A tryptophan in a loop of the target, FMN-binding protein, was the landmark of the site addressed by this 70-residue helical minibinder. All structures and binding outcomes described here were predicted computationally, not measured.

Target sequence: MLPGTFFEVLKNEGVVAIATQGEDGPHLVNTWNSYLKVLDGNRIVVPVGGMHKTEANVARDERVLMTLGSRKVAGRNGPGTGFLIRGSAAFRTDGPEFEAIARFKWARAALVITVVSAEQTL

Starting binder: MTEDEKKIQKLLKELESMDLDDAIKRLASLRKNADSPDEAEVVDKATEAYAAKNGVNLDELIGRVFDLID

In the starting model, that tryptophan, Trp106, met the binder's Asp44, Ile62 and Phe66. The site also included the target's neighboring Lys105, its loop from Gly49 leading into His52, and a patch around Trp32.

## Round 1: D70A

The binder's last residue, Asp70, lay against target Gly50 and hydrogen-bonded to the backbone of Met51 and His52. Changing it to alanine decreased predicted affinity sharply. The variant could not be placed reliably, probably because a methyl group cannot accept those hydrogen bonds.

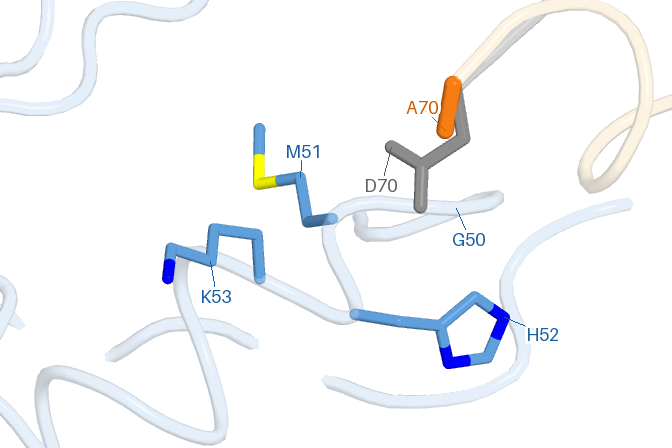
D70A laid onto the earlier pose, with the old side chain gray, the new one orange and target Gly50 to Lys53 blue. Throughout, dashed lines are the polar contacts of just the one model drawn; the text counts only contacts that most of the models share.

## Round 2: D70E

The same backbone-binding aspartate became glutamate. Predicted affinity was essentially unchanged, and Asp70 stayed. Glu70 rested against target Met51 and His52 and hydrogen-bonded to their backbone and that of Lys53, suggesting that a carboxylate of either length suited this spot.

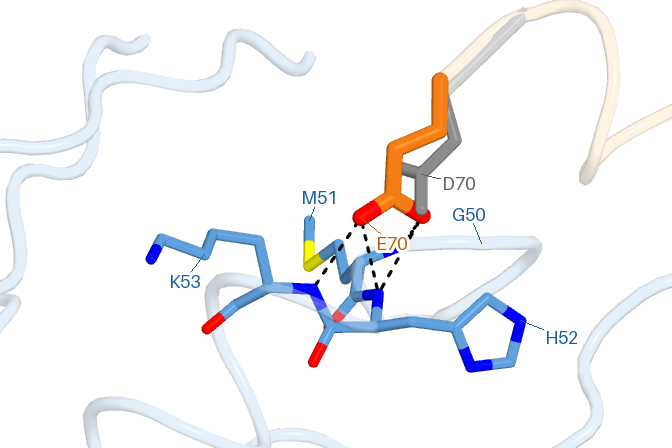
D70E beside target Gly50, Met51, His52 and Lys53.

## Round 3: P37K

Lysine replaced Pro37, which sat in binder helix 3 against target Glu13 and Trp32. A large decrease in predicted affinity followed. No dependable pose emerged; a flexible, charged chain may be a poor substitute for a compact ring against tryptophan.

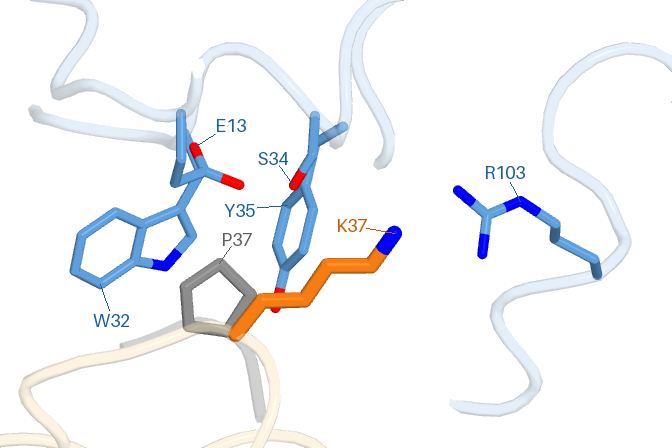
P37K on the earlier pose, near target Glu13, Trp32 and Tyr35.

## Round 4: A40L

Ala40, also in binder helix 3, only grazed target Tyr35. With leucine there, predicted affinity decreased greatly. The binder's placement became uncertain, perhaps because the gap had room for little more than a methyl group.

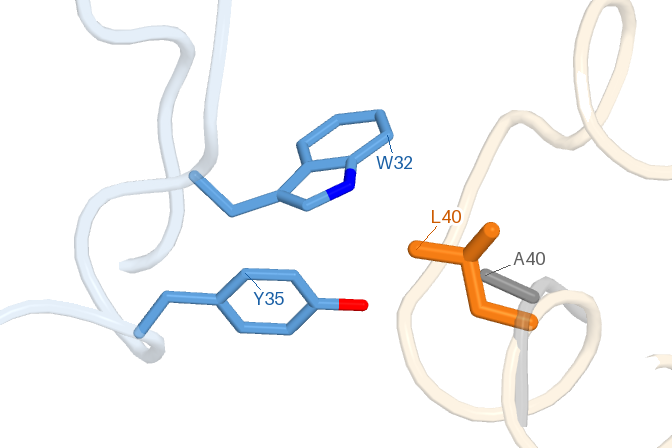
A40L on the earlier pose, with target Trp32 and Tyr35.

## Round 5: D35M and D67E

Binder Asp35, a loop residue brushing target Trp32, became methionine, while Asp67 in helix 4, hydrogen-bonded to target His52, became glutamate. Predicted affinity increased, and both changes were carried forward. Met35 still only brushed Trp32, and Glu67 had no lasting target contact, so the contacts did not explain the gain or show which change supplied it.

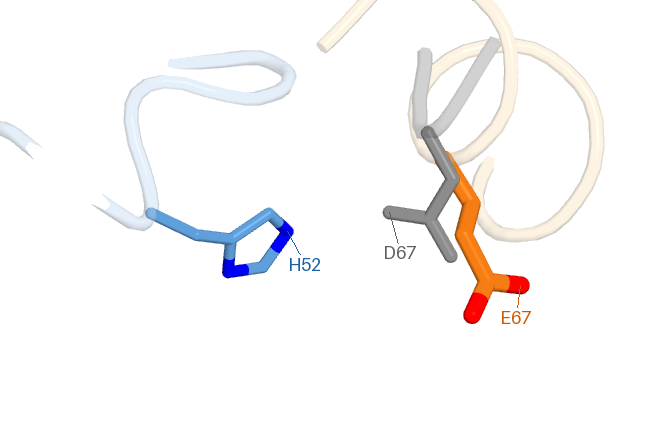
D67E with target His52.

## Round 6: P37W

In the best design so far, Pro37 touched target Glu13, Trp32 and Tyr35. Tryptophan in its place brought a steep decrease in predicted affinity. As with lysine, no clear binding mode remained, consistent with a position too snug for large side chains.

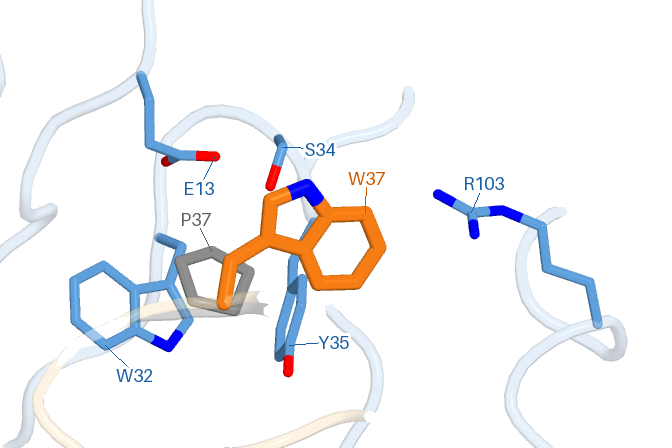
P37W overlaid on the earlier pose, near target Glu13, Trp32 and Tyr35.

## Round 7: S36T and D70H

Threonine replaced the binder's loop residue Ser36, which skimmed target Trp32, and histidine replaced Asp70, which held the target's Met51 and His52 backbone. Predicted affinity decreased markedly, leaving no trustworthy pose. Loss of the carboxylate was the likelier cause, given round 1, though S36T was not tested alone.

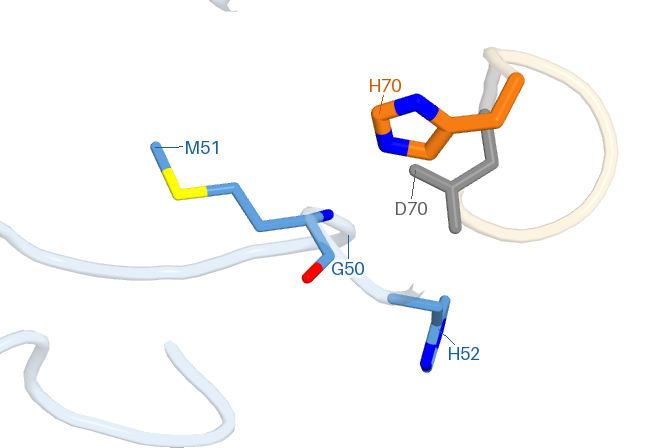
D70H on the earlier pose, beside target Gly50, Met51 and His52.

## Round 8: F66L

Phe66 in binder helix 4, lying against target Gly49, Gly50 and Trp106, became leucine. The decrease in predicted affinity was large, and the pose was unresolved. Glycines leave their backbone exposed, and a flat ring probably covered it better than a branched chain could.

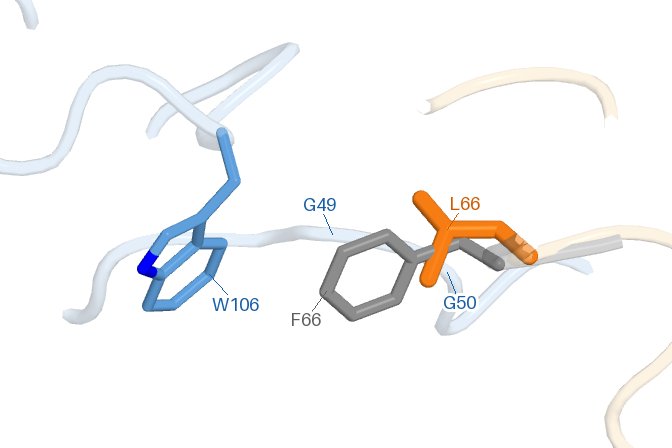
F66L on the earlier pose, with target Gly49, Gly50 and Trp106.

## Round 9: R31W

Arg31 in binder helix 2 made only glancing contact with target Tyr35 and Trp106. When it became tryptophan, predicted affinity decreased strongly. The complex could not be modelled with confidence; arginine's slender, polar reach may have mattered more than its light contacts implied.

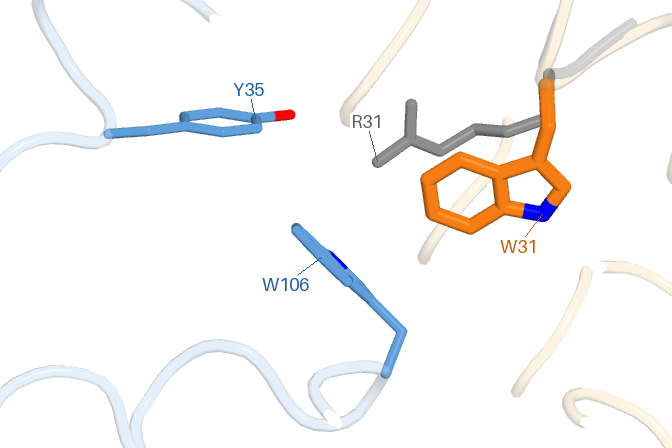
R31W on the earlier pose, near target Tyr35 and Trp106.

## Round 10: F66I

Isoleucine took the place of binder Phe66 against target Gly49, Gly50 and Trp106. Predicted affinity decreased heavily, with no reliable placement. Together with the leucine result, this suggested that hydrophobicity alone could not replace the ring.

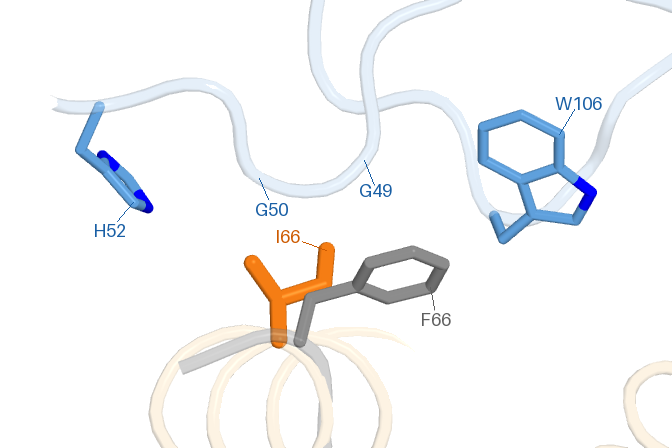
F66I overlaid on the earlier pose, with target Gly49, Gly50, His52 and Trp106.

## Round 11: M35V

Binder Met35, at the fringe of target Trp32, became valine. Predicted affinity decreased, and methionine was kept. Val35 made the same marginal contact, so the interface offered no explanation, although a β-branched residue might have suited the binder's loop less well.

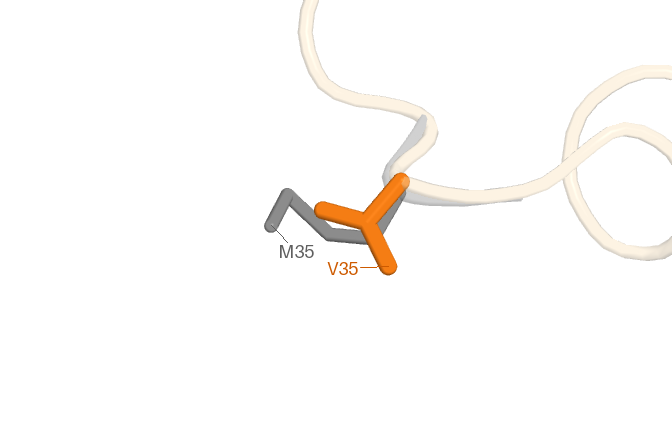
M35V, with no target residue close enough to be drawn.

## Round 12: I62W

Ile62 in binder helix 4, which leaned on target Trp106, became tryptophan. This increased predicted affinity and gave the best design so far. Trp62 kept the same partner, and its aromatic ring plausibly offered Trp106 a broader surface.

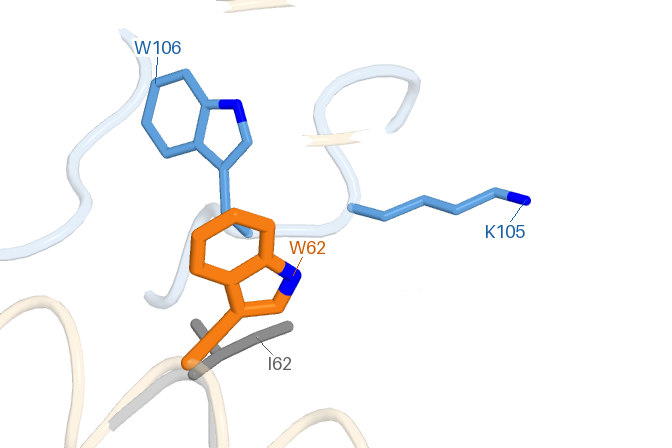
I62W beside target Lys105 and Trp106.

## Round 13: R31S and W62F

Binder Arg31, lightly touching target Tyr35 and Trp106, became serine, and binder Trp62, against Trp106, became phenylalanine. The pair decreased predicted affinity greatly. Ser31 had no persistent target contact, whereas Phe62 met both Lys105 and Trp106, which pointed to the lost arginine without isolating it.

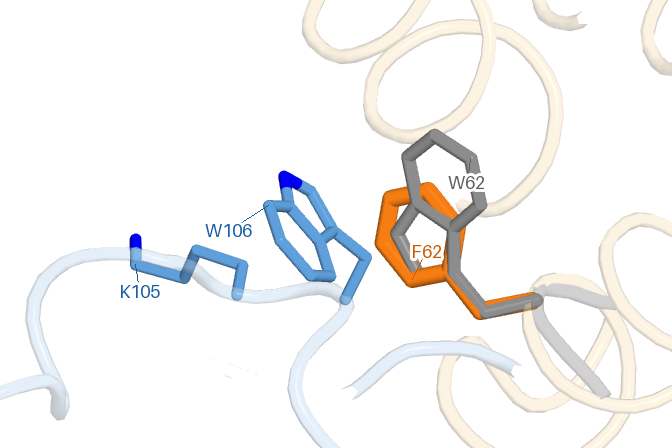
W62F with target Lys105 and Trp106.

## Round 14: F66M and D70Y

Methionine replaced binder Phe66, which covered target Gly49, Gly50 and Trp106, and tyrosine replaced Asp70, then bonded to the target's Met51 backbone. Predicted affinity showed a large decrease, and no convincing pose was found. Losing either the ring or the carboxylate could have been enough.

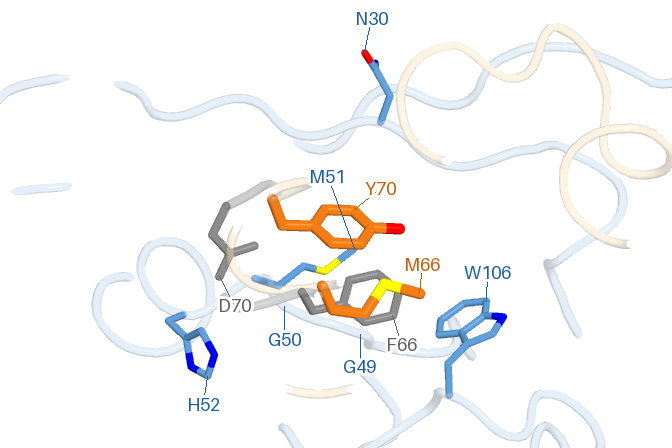
F66M and D70Y near target Gly49 to His52 and Trp106.

## Round 15: E48Q and D70H

Glu48 in binder helix 3, salt-bridged to target Lys105, became glutamine, while Asp70, at target Gly50 and Met51, became histidine. Predicted affinity decreased steeply, and the binding geometry was uncertain. Both changes removed a negative charge, so the salt bridge's own worth remained unknown.

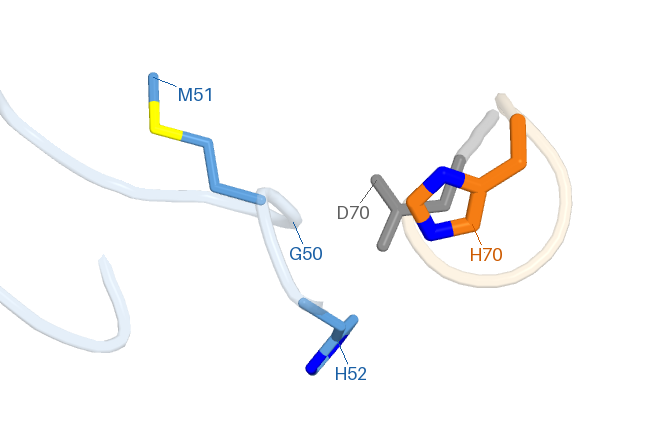
D70H overlaid on the earlier pose, with target Gly50, Met51 and His52.

## Round 16: A40M and F66L

Binder Ala40, just reaching target Tyr35, became methionine, and Phe66, on the target's glycine pair and Trp106, became leucine. There was a sharp decrease in predicted affinity, without a dependable pose. F66L had done as much alone, so little could be inferred about A40M.

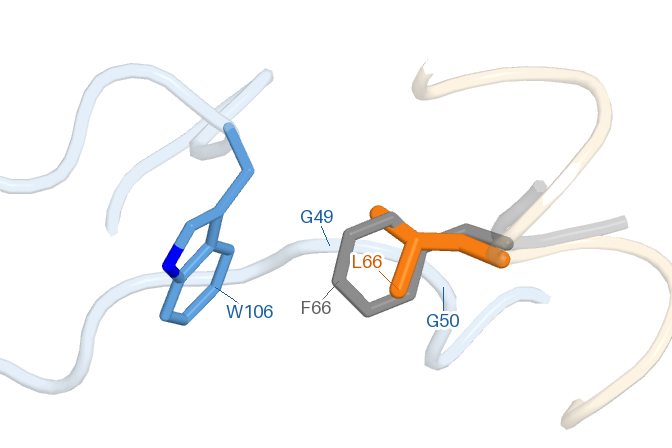
F66L beside target Gly49, Gly50 and Trp106.

## Round 17: D59K and W62F

In binder helix 4, Asp59, which grazed target Lys105, became lysine, and Trp62, against target Trp106, became phenylalanine. Predicted affinity increased, and both changes were kept. Lys59 only skimmed target Lys105 and Ala107, Phe62 nestled against Lys105 and Trp106, and binder Arg31 gained a hydrogen bond to target Tyr35. Neither change could be credited alone, but the result strengthened the suspicion that R31S caused the loss in round 13.

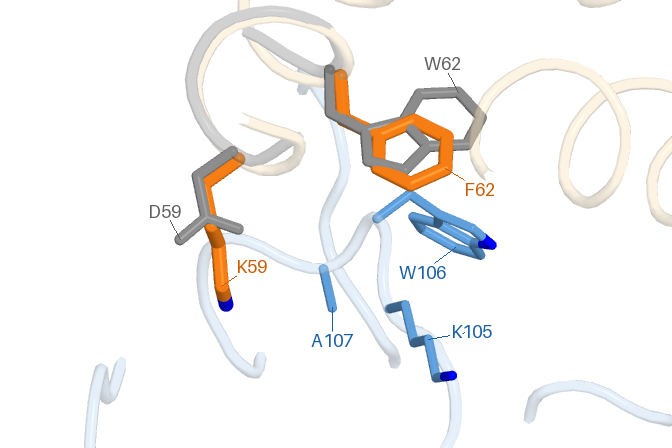
W62F and D59K with target Lys105, Trp106 and Ala107.

## Round 18: P37W

Binder Pro37, resting on target Glu13 and Trp32, was changed to tryptophan in this new background. Predicted affinity decreased by a wide margin, and proline stayed. The variant again lacked a clear pose, presumably because the bulky ring still did not fit.

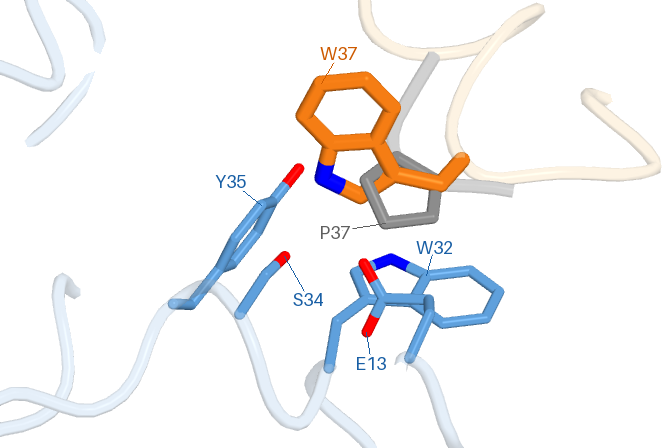
P37W near target Glu13, Trp32, Ser34 and Tyr35.

## What the predictions favored

The best design overall came from round 17. It carried D35M, D59K, I62F and D67E relative to the start, and its predicted affinity was far higher, with a confidently modelled interface.

Final binder: MTEDEKKIQKLLKELESMDLDDAIKRLASLRKNAMSPDEAEVVDKATEAYAAKNGVNLKELFGRVFELID

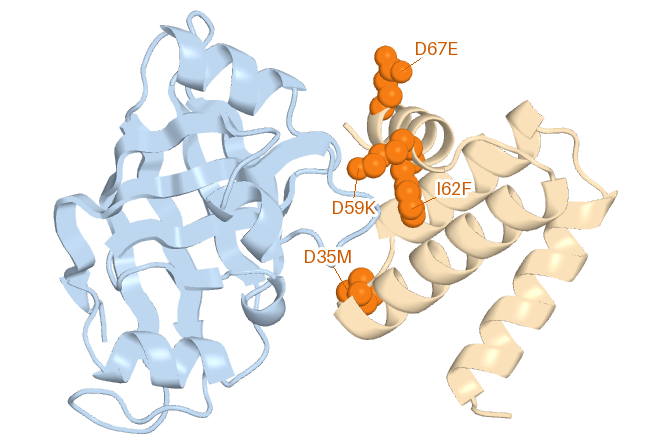
The final complex, with the target pale blue, the binder pale orange and side chains that differ from the start as orange spheres.

The predictions favored aromatic rings around target Trp106: phenylalanine at binder position 66, which also reached the glycine loop, and tryptophan or, alongside Lys59, phenylalanine at 62. They also favored a carboxylate at 70, aspartate or glutamate, for the target backbone around Met51. Near target Trp32 and Tyr35, the preferred binder residues were compact Pro37, small Ala40 and long, polar Arg31, with methionine ahead of valine at 35. Binder Asp44 kept its hydrogen bond to Trp106 and Glu48 its salt bridge to Lys105, though neither was tested alone.

The changes to avoid, by these predictions, were aliphatic side chains at 66, loss of the acid at 70, added bulk at 37 or 40, and replacement of Arg31. Light contact with the target did not mean that a position was free to change.